Target, a DUF2787 domain-containing protein from Vibrio: MEVSDLVGTNTRQMSYYRHRQGLHPIEVQFKRESASSPWLVVFFASFSYTDDNSTTVEPELYFHLVNRWCYQPDVGSTDLSHPEVLELLSVWMKAFARHLSRNLFDDVQLTMVATFN

Starting design, a 93-residue minibinder: EEEDPEDDPNDPPRTRRIKRFIRKMKKRKTKKAALAALLEYRLEEAGEDADSEESVEDVIESLMKALLKAAKKKGGKKQSAEAKALIDEMLAQ

Folding the sequences together gives this model.
Amino acid sequence: MEVSDLVGTNTRQMSYYRHRQGLHPIEVQFKRESASSPWLVVFFASFSYTDDNSTTVEPELYFHLVNRWCYQPDVGSTDLSHPEVLELLSVWMKAFARHLSRNLFDDVQLTMVATFN
Amino acid sequence: EEEDPEDDPNDPPRTRRIKRFIRKMKKRKTKKAALAALLEYRLEEAGEDADSEESVEDVIESLMKALLKAAKKKGGKKQSAEAKALIDEMLAQ
């Protein structure tokens, strides 16, 4: 059986969890088809508390690059091929990169999601 | 057709298109208004980068590298040795 690696990163600013203030947590998944293949992004997702009484964060936005969908919880999917959605994805990614370069996230973890033999 | 009376004529054309889309999302009575506010915040944080003509693929590659570098710096003791090695491998590609 050919092995496919699937890894995730989780980026957090801990003040968001402690005080409900700051940057929302983000998950990114990467995959490669084989050990010799380049890593590709599967999705970006961001999370938020829905109200002051929530004890866990929930997905608020989801860009699935492999299947080309933008997902929002109570609206459903929007096609990533739509030019305005692609522009929003681009802006969202540039802001995330800028936040990373400013070291605004204080916890960034990579974990292995699935490994097959 | 790009005319909209709410446009700021000082905004670059790409910024105007993004703000129009955000305004459409805000008109809905669903969670899209909250999403529009989030994306408006991201537009402000991107600043001049929002108007660059960089391809989506180039932005993805740049972001991947930035994210992996951040994981290398901010992972701390929670990162397993295997995860640290994988970060280095991914950065090398």

The site spans a target helix, running through Leu88, Trp92 and Leu100, and a largely nonpolar strand surface that includes Val7, Phe30 and Leu110, with Trp39 on a nearby loop. Binder helices 1 and 2 meet the target helix, helix 3 bridges helix and strands, and helix 4 covers the strands.

Structures and binding changes here are computed by a predictive model rather than measured. Each mutant is compared with the reference, the best design so far, initially the starting design.

## Mutant 1

Predicted affinity after L35Y and E45Y: about unchanged. Binder Tyr35 rests on target Leu61 and Gln72, as the leucine does. Binder Tyr45 trades the glutamate's hydrogen bonds and its salt bridge to target Arg102 for packing against Arg98, His99 and Leu104, perhaps an even exchange.

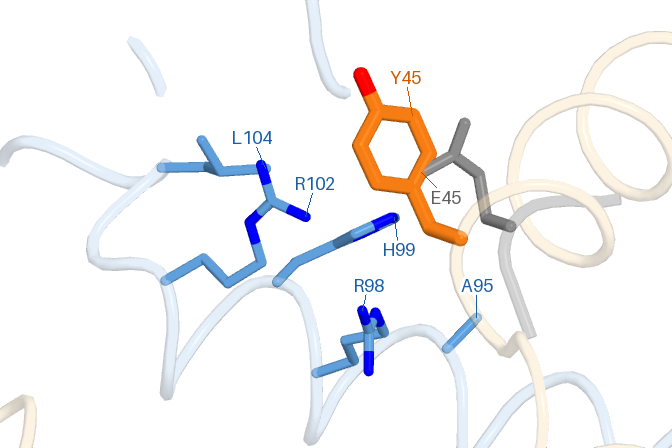
E45Y near target Arg98, His99, Arg102 and Leu104, with the old side chain gray, the new one orange and target residues blue. Only one of the repeated predictions is pictured each time, with dashes for its possible hydrogen bonds; the text goes by what most predictions agree on, which may be fewer bonds.

## Mutant 2

Note on K19R: it leaves predicted affinity essentially as is. Neither lysine nor arginine makes a lasting target contact from this spot on binder helix 1, and the swap conserves the charge.

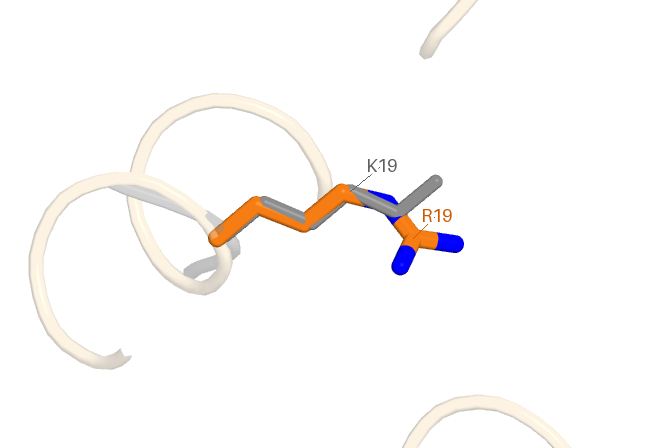
K19R, with no target residue near enough to draw.

## Mutant 3

L86I with I87S is predicted to be detrimental to binding. On binder helix 4, Ile86 keeps target Trp39 and Met112 but loses Val7, while the small, polar Ser87 only grazes Leu110, which the isoleucine covers. Thinner coverage of this nonpolar patch probably matters, though either swap could be responsible.

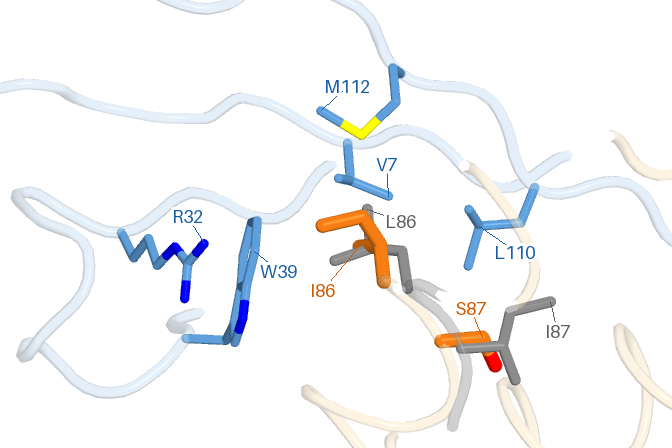
L86I and I87S near target Val7, Trp39, Leu110 and Met112.

## Mutant 4

Modelled affinity after A66L and E89G: much the same. On binder helix 3, Leu66 adds target Ala97 to the alanine's contact with Leu100. On helix 4, Gly89 gives up the salt bridge to target Arg32. The effects may cancel, or both may be small.

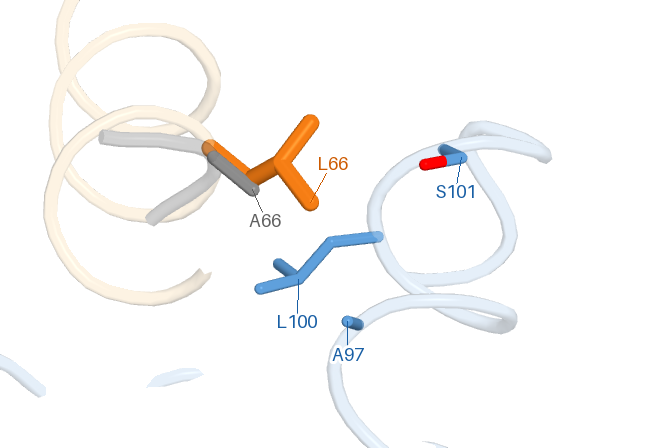
A66L beside target Ala97, Leu100 and Ser101.

## Mutant 5

Note on L35W with L63Y: the pair greatly weakens predicted affinity. Binder Trp35 retains the leucine's partners. Binder Leu63, on helix 3, sits among target Phe44, Met93, Phe96 and Ala97; tyrosine loses Ala97 and reaches Val28 and Leu100. A larger, hydroxyl-tipped side chain plausibly suits this nonpolar pocket poorly, but the bulky tryptophan may contribute too.

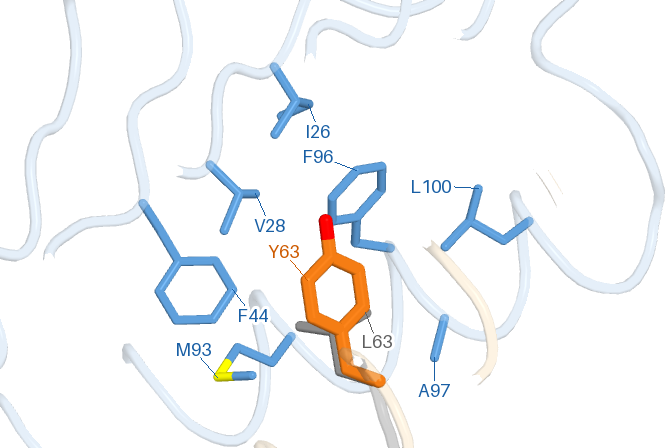
L63Y among target Val28, Phe44, Met93, Phe96 and Leu100.

## Mutant 6

L86F with M90Q is expected to be roughly neutral for binding. Binder Phe86 keeps target Val7, Trp39 and Met112 and adds Leu110. Binder Gln90 replaces methionine's packing against target Val7, Phe30 and Trp39 with a hydrogen bond to Trp39. The larger ring may make up for the lost coverage.

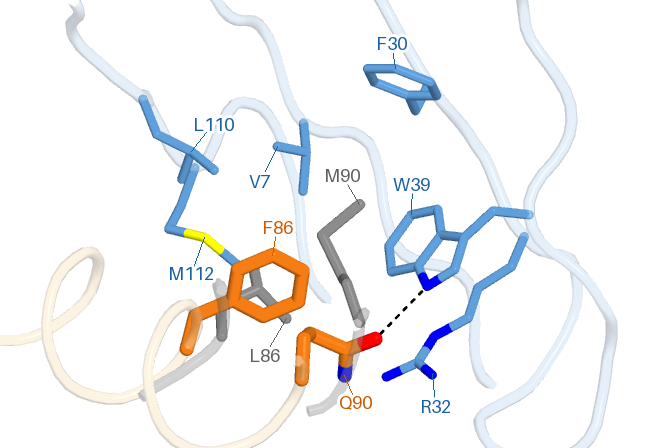
L86F and M90Q near target Val7, Phe30, Trp39 and Leu110.

## Mutant 7

Computed affinity after Q79W and M90V: reduced. In the binder loop before helix 4, Trp79 still touches target Leu110 but loses the glutamine's hydrogen bond to its backbone and the contact with Gln109. The short binder Val90 reaches target Trp39 but no longer Val7 or Phe30. Either loss could explain the drop.

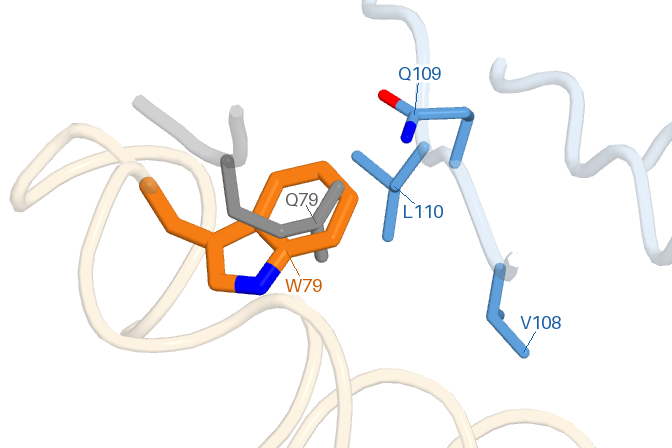
Q79W beside target Val108, Gln109 and Leu110.

## Mutant 8

Note on L38M with L86D: together they weaken predicted affinity. On binder helix 2, residue 38 shifts from target Glu60 to Leu61. Binder Asp86 loses target Val7 and Trp39 and scarcely reaches Met112. A short, charged side chain on that nonpolar patch seems the likelier cause, though it is not tested alone.

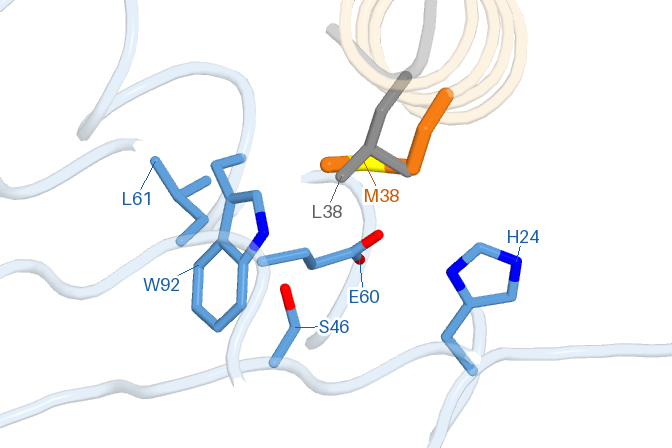
L38M near target His24, Glu60, Leu61 and Trp92.

## Mutant 9

A46K with A70D is predicted to be about neutral for binding. Binder Lys46 loses the alanine's backbone hydrogen bond to target Arg98. Binder Asp70 stays against target Val108 but lies near the similarly charged Asp107. The binder shifts position, and its Glu54 now meets target Met93, Lys94 and Ala97, possibly offsetting those costs.

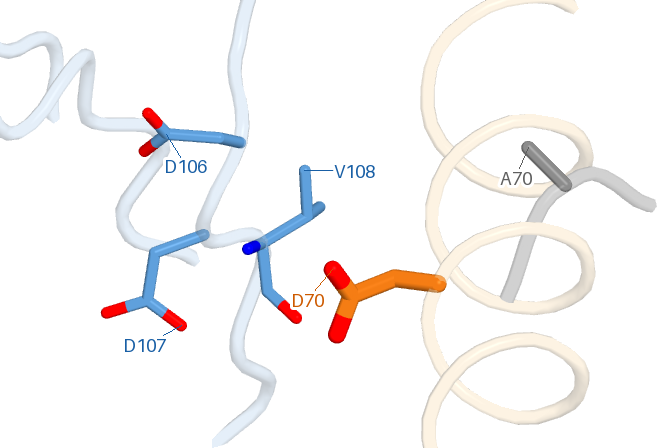
A70D near target Asp106, Asp107 and Val108, with the old binder overlaid on the new pose.

## Mutant 10

Predicted affinity after L39Y and K73E: little changed. Binder Tyr39 keeps target Leu88, adds Phe63 and hydrogen-bonds to Gln72. Binder residue 73 only brushes target Asn103 with either charge. Elsewhere, binder Asp49 loses its salt bridge to target Arg98, and the added contacts bring no clear net gain.

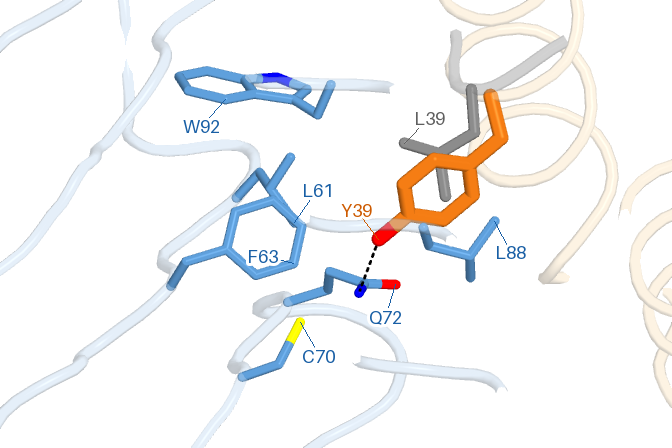
L39Y among target Phe63, Gln72 and Leu88.

## Mutant 11

Note on R42Y: it improves predicted affinity. On binder helix 2, Arg42 lies against target Trp92 and Ala95. Tyrosine keeps Trp92 and adds a hydrogen bond to target Glu60, while binder Ala46 picks up Ala95. An uncharged aromatic ring probably suits these mostly nonpolar surroundings better than arginine. This mutant becomes the reference.

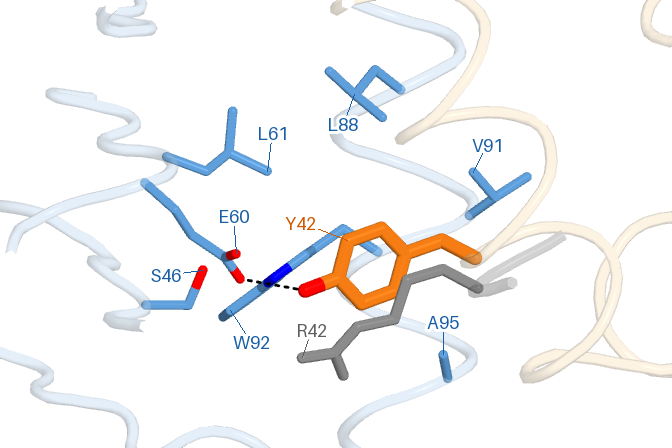
R42Y near target Glu60, Trp92 and Ala95.

## Mutant 12

Against the new reference, E45R is expected to be neutral for binding. Binder Arg45 still leans on target His99 but lacks the hydrogen bonds that Glu45 makes to Arg98 and His99. As in mutant 1, those bonds appear dispensable.

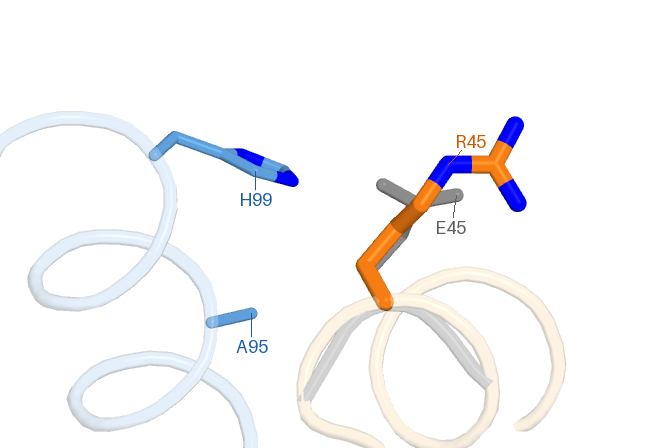
E45R beside target Ala95 and His99.

## Mutant 13

Modelled affinity after D49A and L67F: about unchanged. Binder loop residue Asp49 only skims target Lys94 and Arg98 in this reference, so alanine has little to lose. On helix 3, Phe67 keeps target Thr9 and Phe30 and exchanges Val28 and Leu100 for Val108, suggesting room for another large nonpolar side chain.

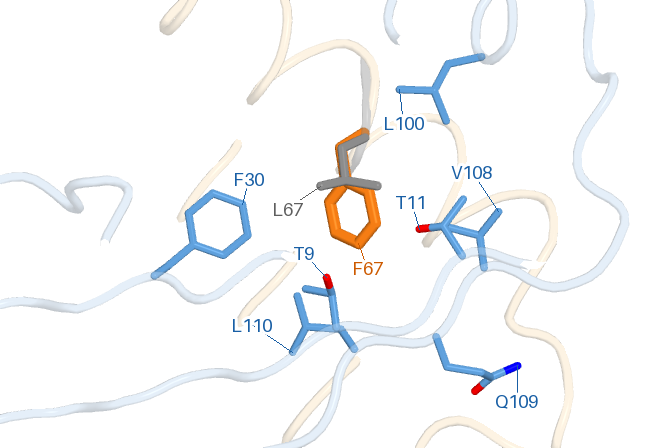
L67F among target Thr9, Phe30, Leu100 and Val108.

## Mutant 14

Note on Y42W with Q93Y: predicted affinity stays roughly level. Binder Trp42 loses the hydrogen bond to target Glu60 but lies against Trp92 and Ala95, hinting that the ring matters more than the hydroxyl. At the binder's C-terminus, Tyr93 bonds to the backbone of target Ser36 and Ser37 instead of Trp39.

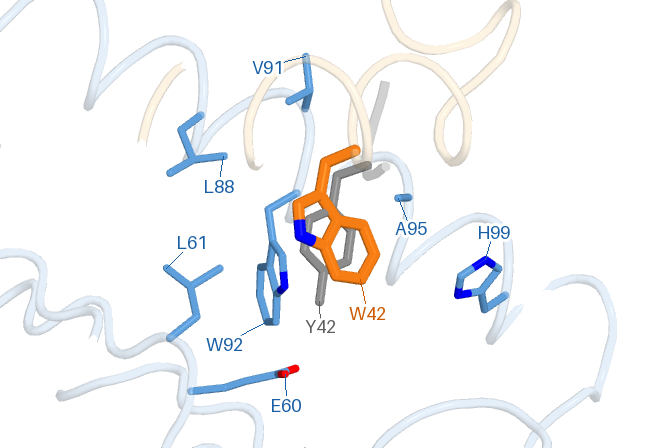
Y42W near target Glu60, Trp92 and Ala95.

## Mutant 15

L35I is predicted to make little difference to binding. In this reference, binder Leu35 on helix 2 touches target Gln72 and Leu88. Isoleucine keeps only Gln72, so the leucine's exact fit seems unimportant.

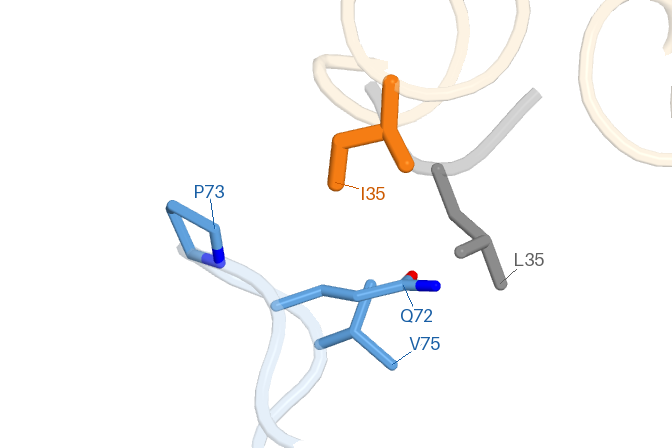
L35I near target Gln72, Pro73 and Val75, with the old binder overlaid on the new pose.

## Mutant 16

Computed affinity after K73R: essentially unchanged. On binder helix 3, arginine turns a glancing contact with target Asn103 into a hydrogen bond, while binder Glu45 loses its backbone bond to target Arg98. Competition from water may limit what the new bond is worth.

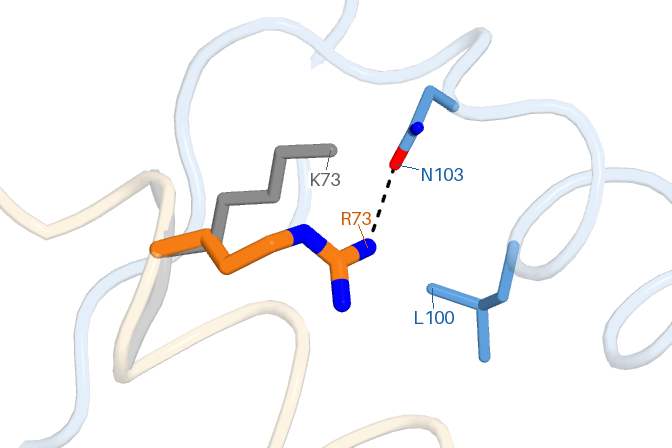
K73R beside target Leu100 and Asn103.

## Mutant 17

Note on A46E with M64I: the pair lowers predicted affinity. Binder Glu46 forms a salt bridge with target Arg98 but loses the alanine's backbone bond to it and its fit against Lys94 and Ala95. Neighbouring binder Glu45 also lets go of target His99. On helix 3, Ile64 keeps target Phe30 and trades Trp39 for Val41. Since lysine at 46 is tolerated in mutant 9, size alone is a doubtful explanation, and either swap may be at fault.

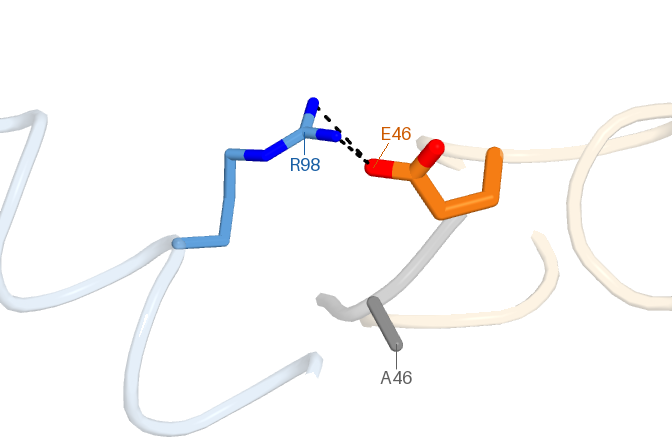
A46E beside target Arg98, with the old binder overlaid on the new pose.

## Mutant 18

M25R with L35T is predicted to benefit binding. Residue 25, on binder helix 1, has no persistent target contact before or after. Binder Thr35 keeps target Leu88, adds Glu84 and hydrogen-bonds to Gln72, which leucine merely touches. Binder Leu38 and Leu39 gain packing along the target helix, while helix 1 loses contacts with target Glu87 and a like-charge approach to Lys94. The smaller threonine may let helix 2 settle better, but neither swap is isolated. Both are carried forward.

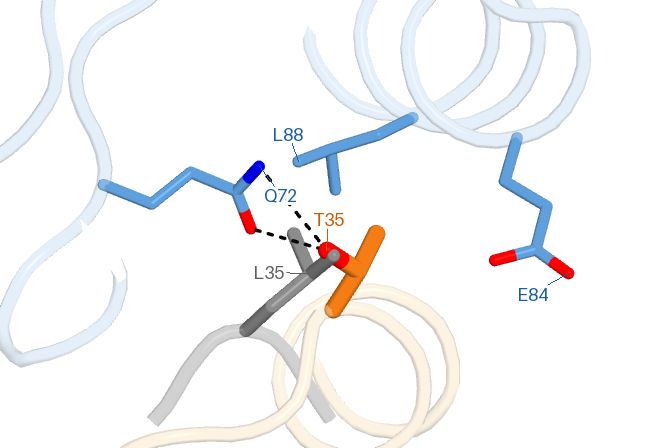
L35T near target Gln72, Glu84 and Leu88.

## The resulting design

The best design overall carries M25R, L35T and R42Y and is predicted to bind better than the start: EEEDPEDDPNDPPRTRRIKRFIRKRKKRKTKKAATAALLEYYLEEAGEDADSEESVEDVIESLMKALLKAAKKKGGKKQSAEAKALIDEMLAQ

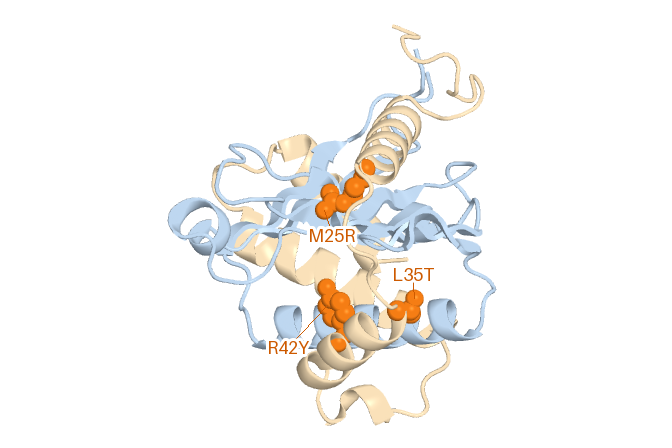
The final complex, with the target pale blue, the binder pale orange and the side chains from M25R, L35T and R42Y as orange spheres.

## What the target wants

On binder helix 2, the predictions favor an aromatic residue at 42 against target Trp92. Tyr42's bond to target Glu60 is absent from the final complex, which again points to the ring. They also favor a small hydrogen-bonding threonine at 35 facing target Gln72, at least alongside binder Arg25, with leucines at 38, 39 and 43 lining the target helix.

Nonpolar side chains carry much of the rest: binder Leu63 by target Phe44 and Phe96, leucine or phenylalanine at 67 and 86, and binder Ile87 and Met90 over the strands. Binder Gln79 adds a hydrogen bond to the target backbone.

The predictions argue against tyrosine at 63 paired with tryptophan at 35 above all. They also disfavor short polar residues at 86 or 87, Q79W with M90V, and A46E with M64I, although all these warnings come from paired swaps. Changing the charge at binder positions 45, 49, 73 or 89 appears to offer little.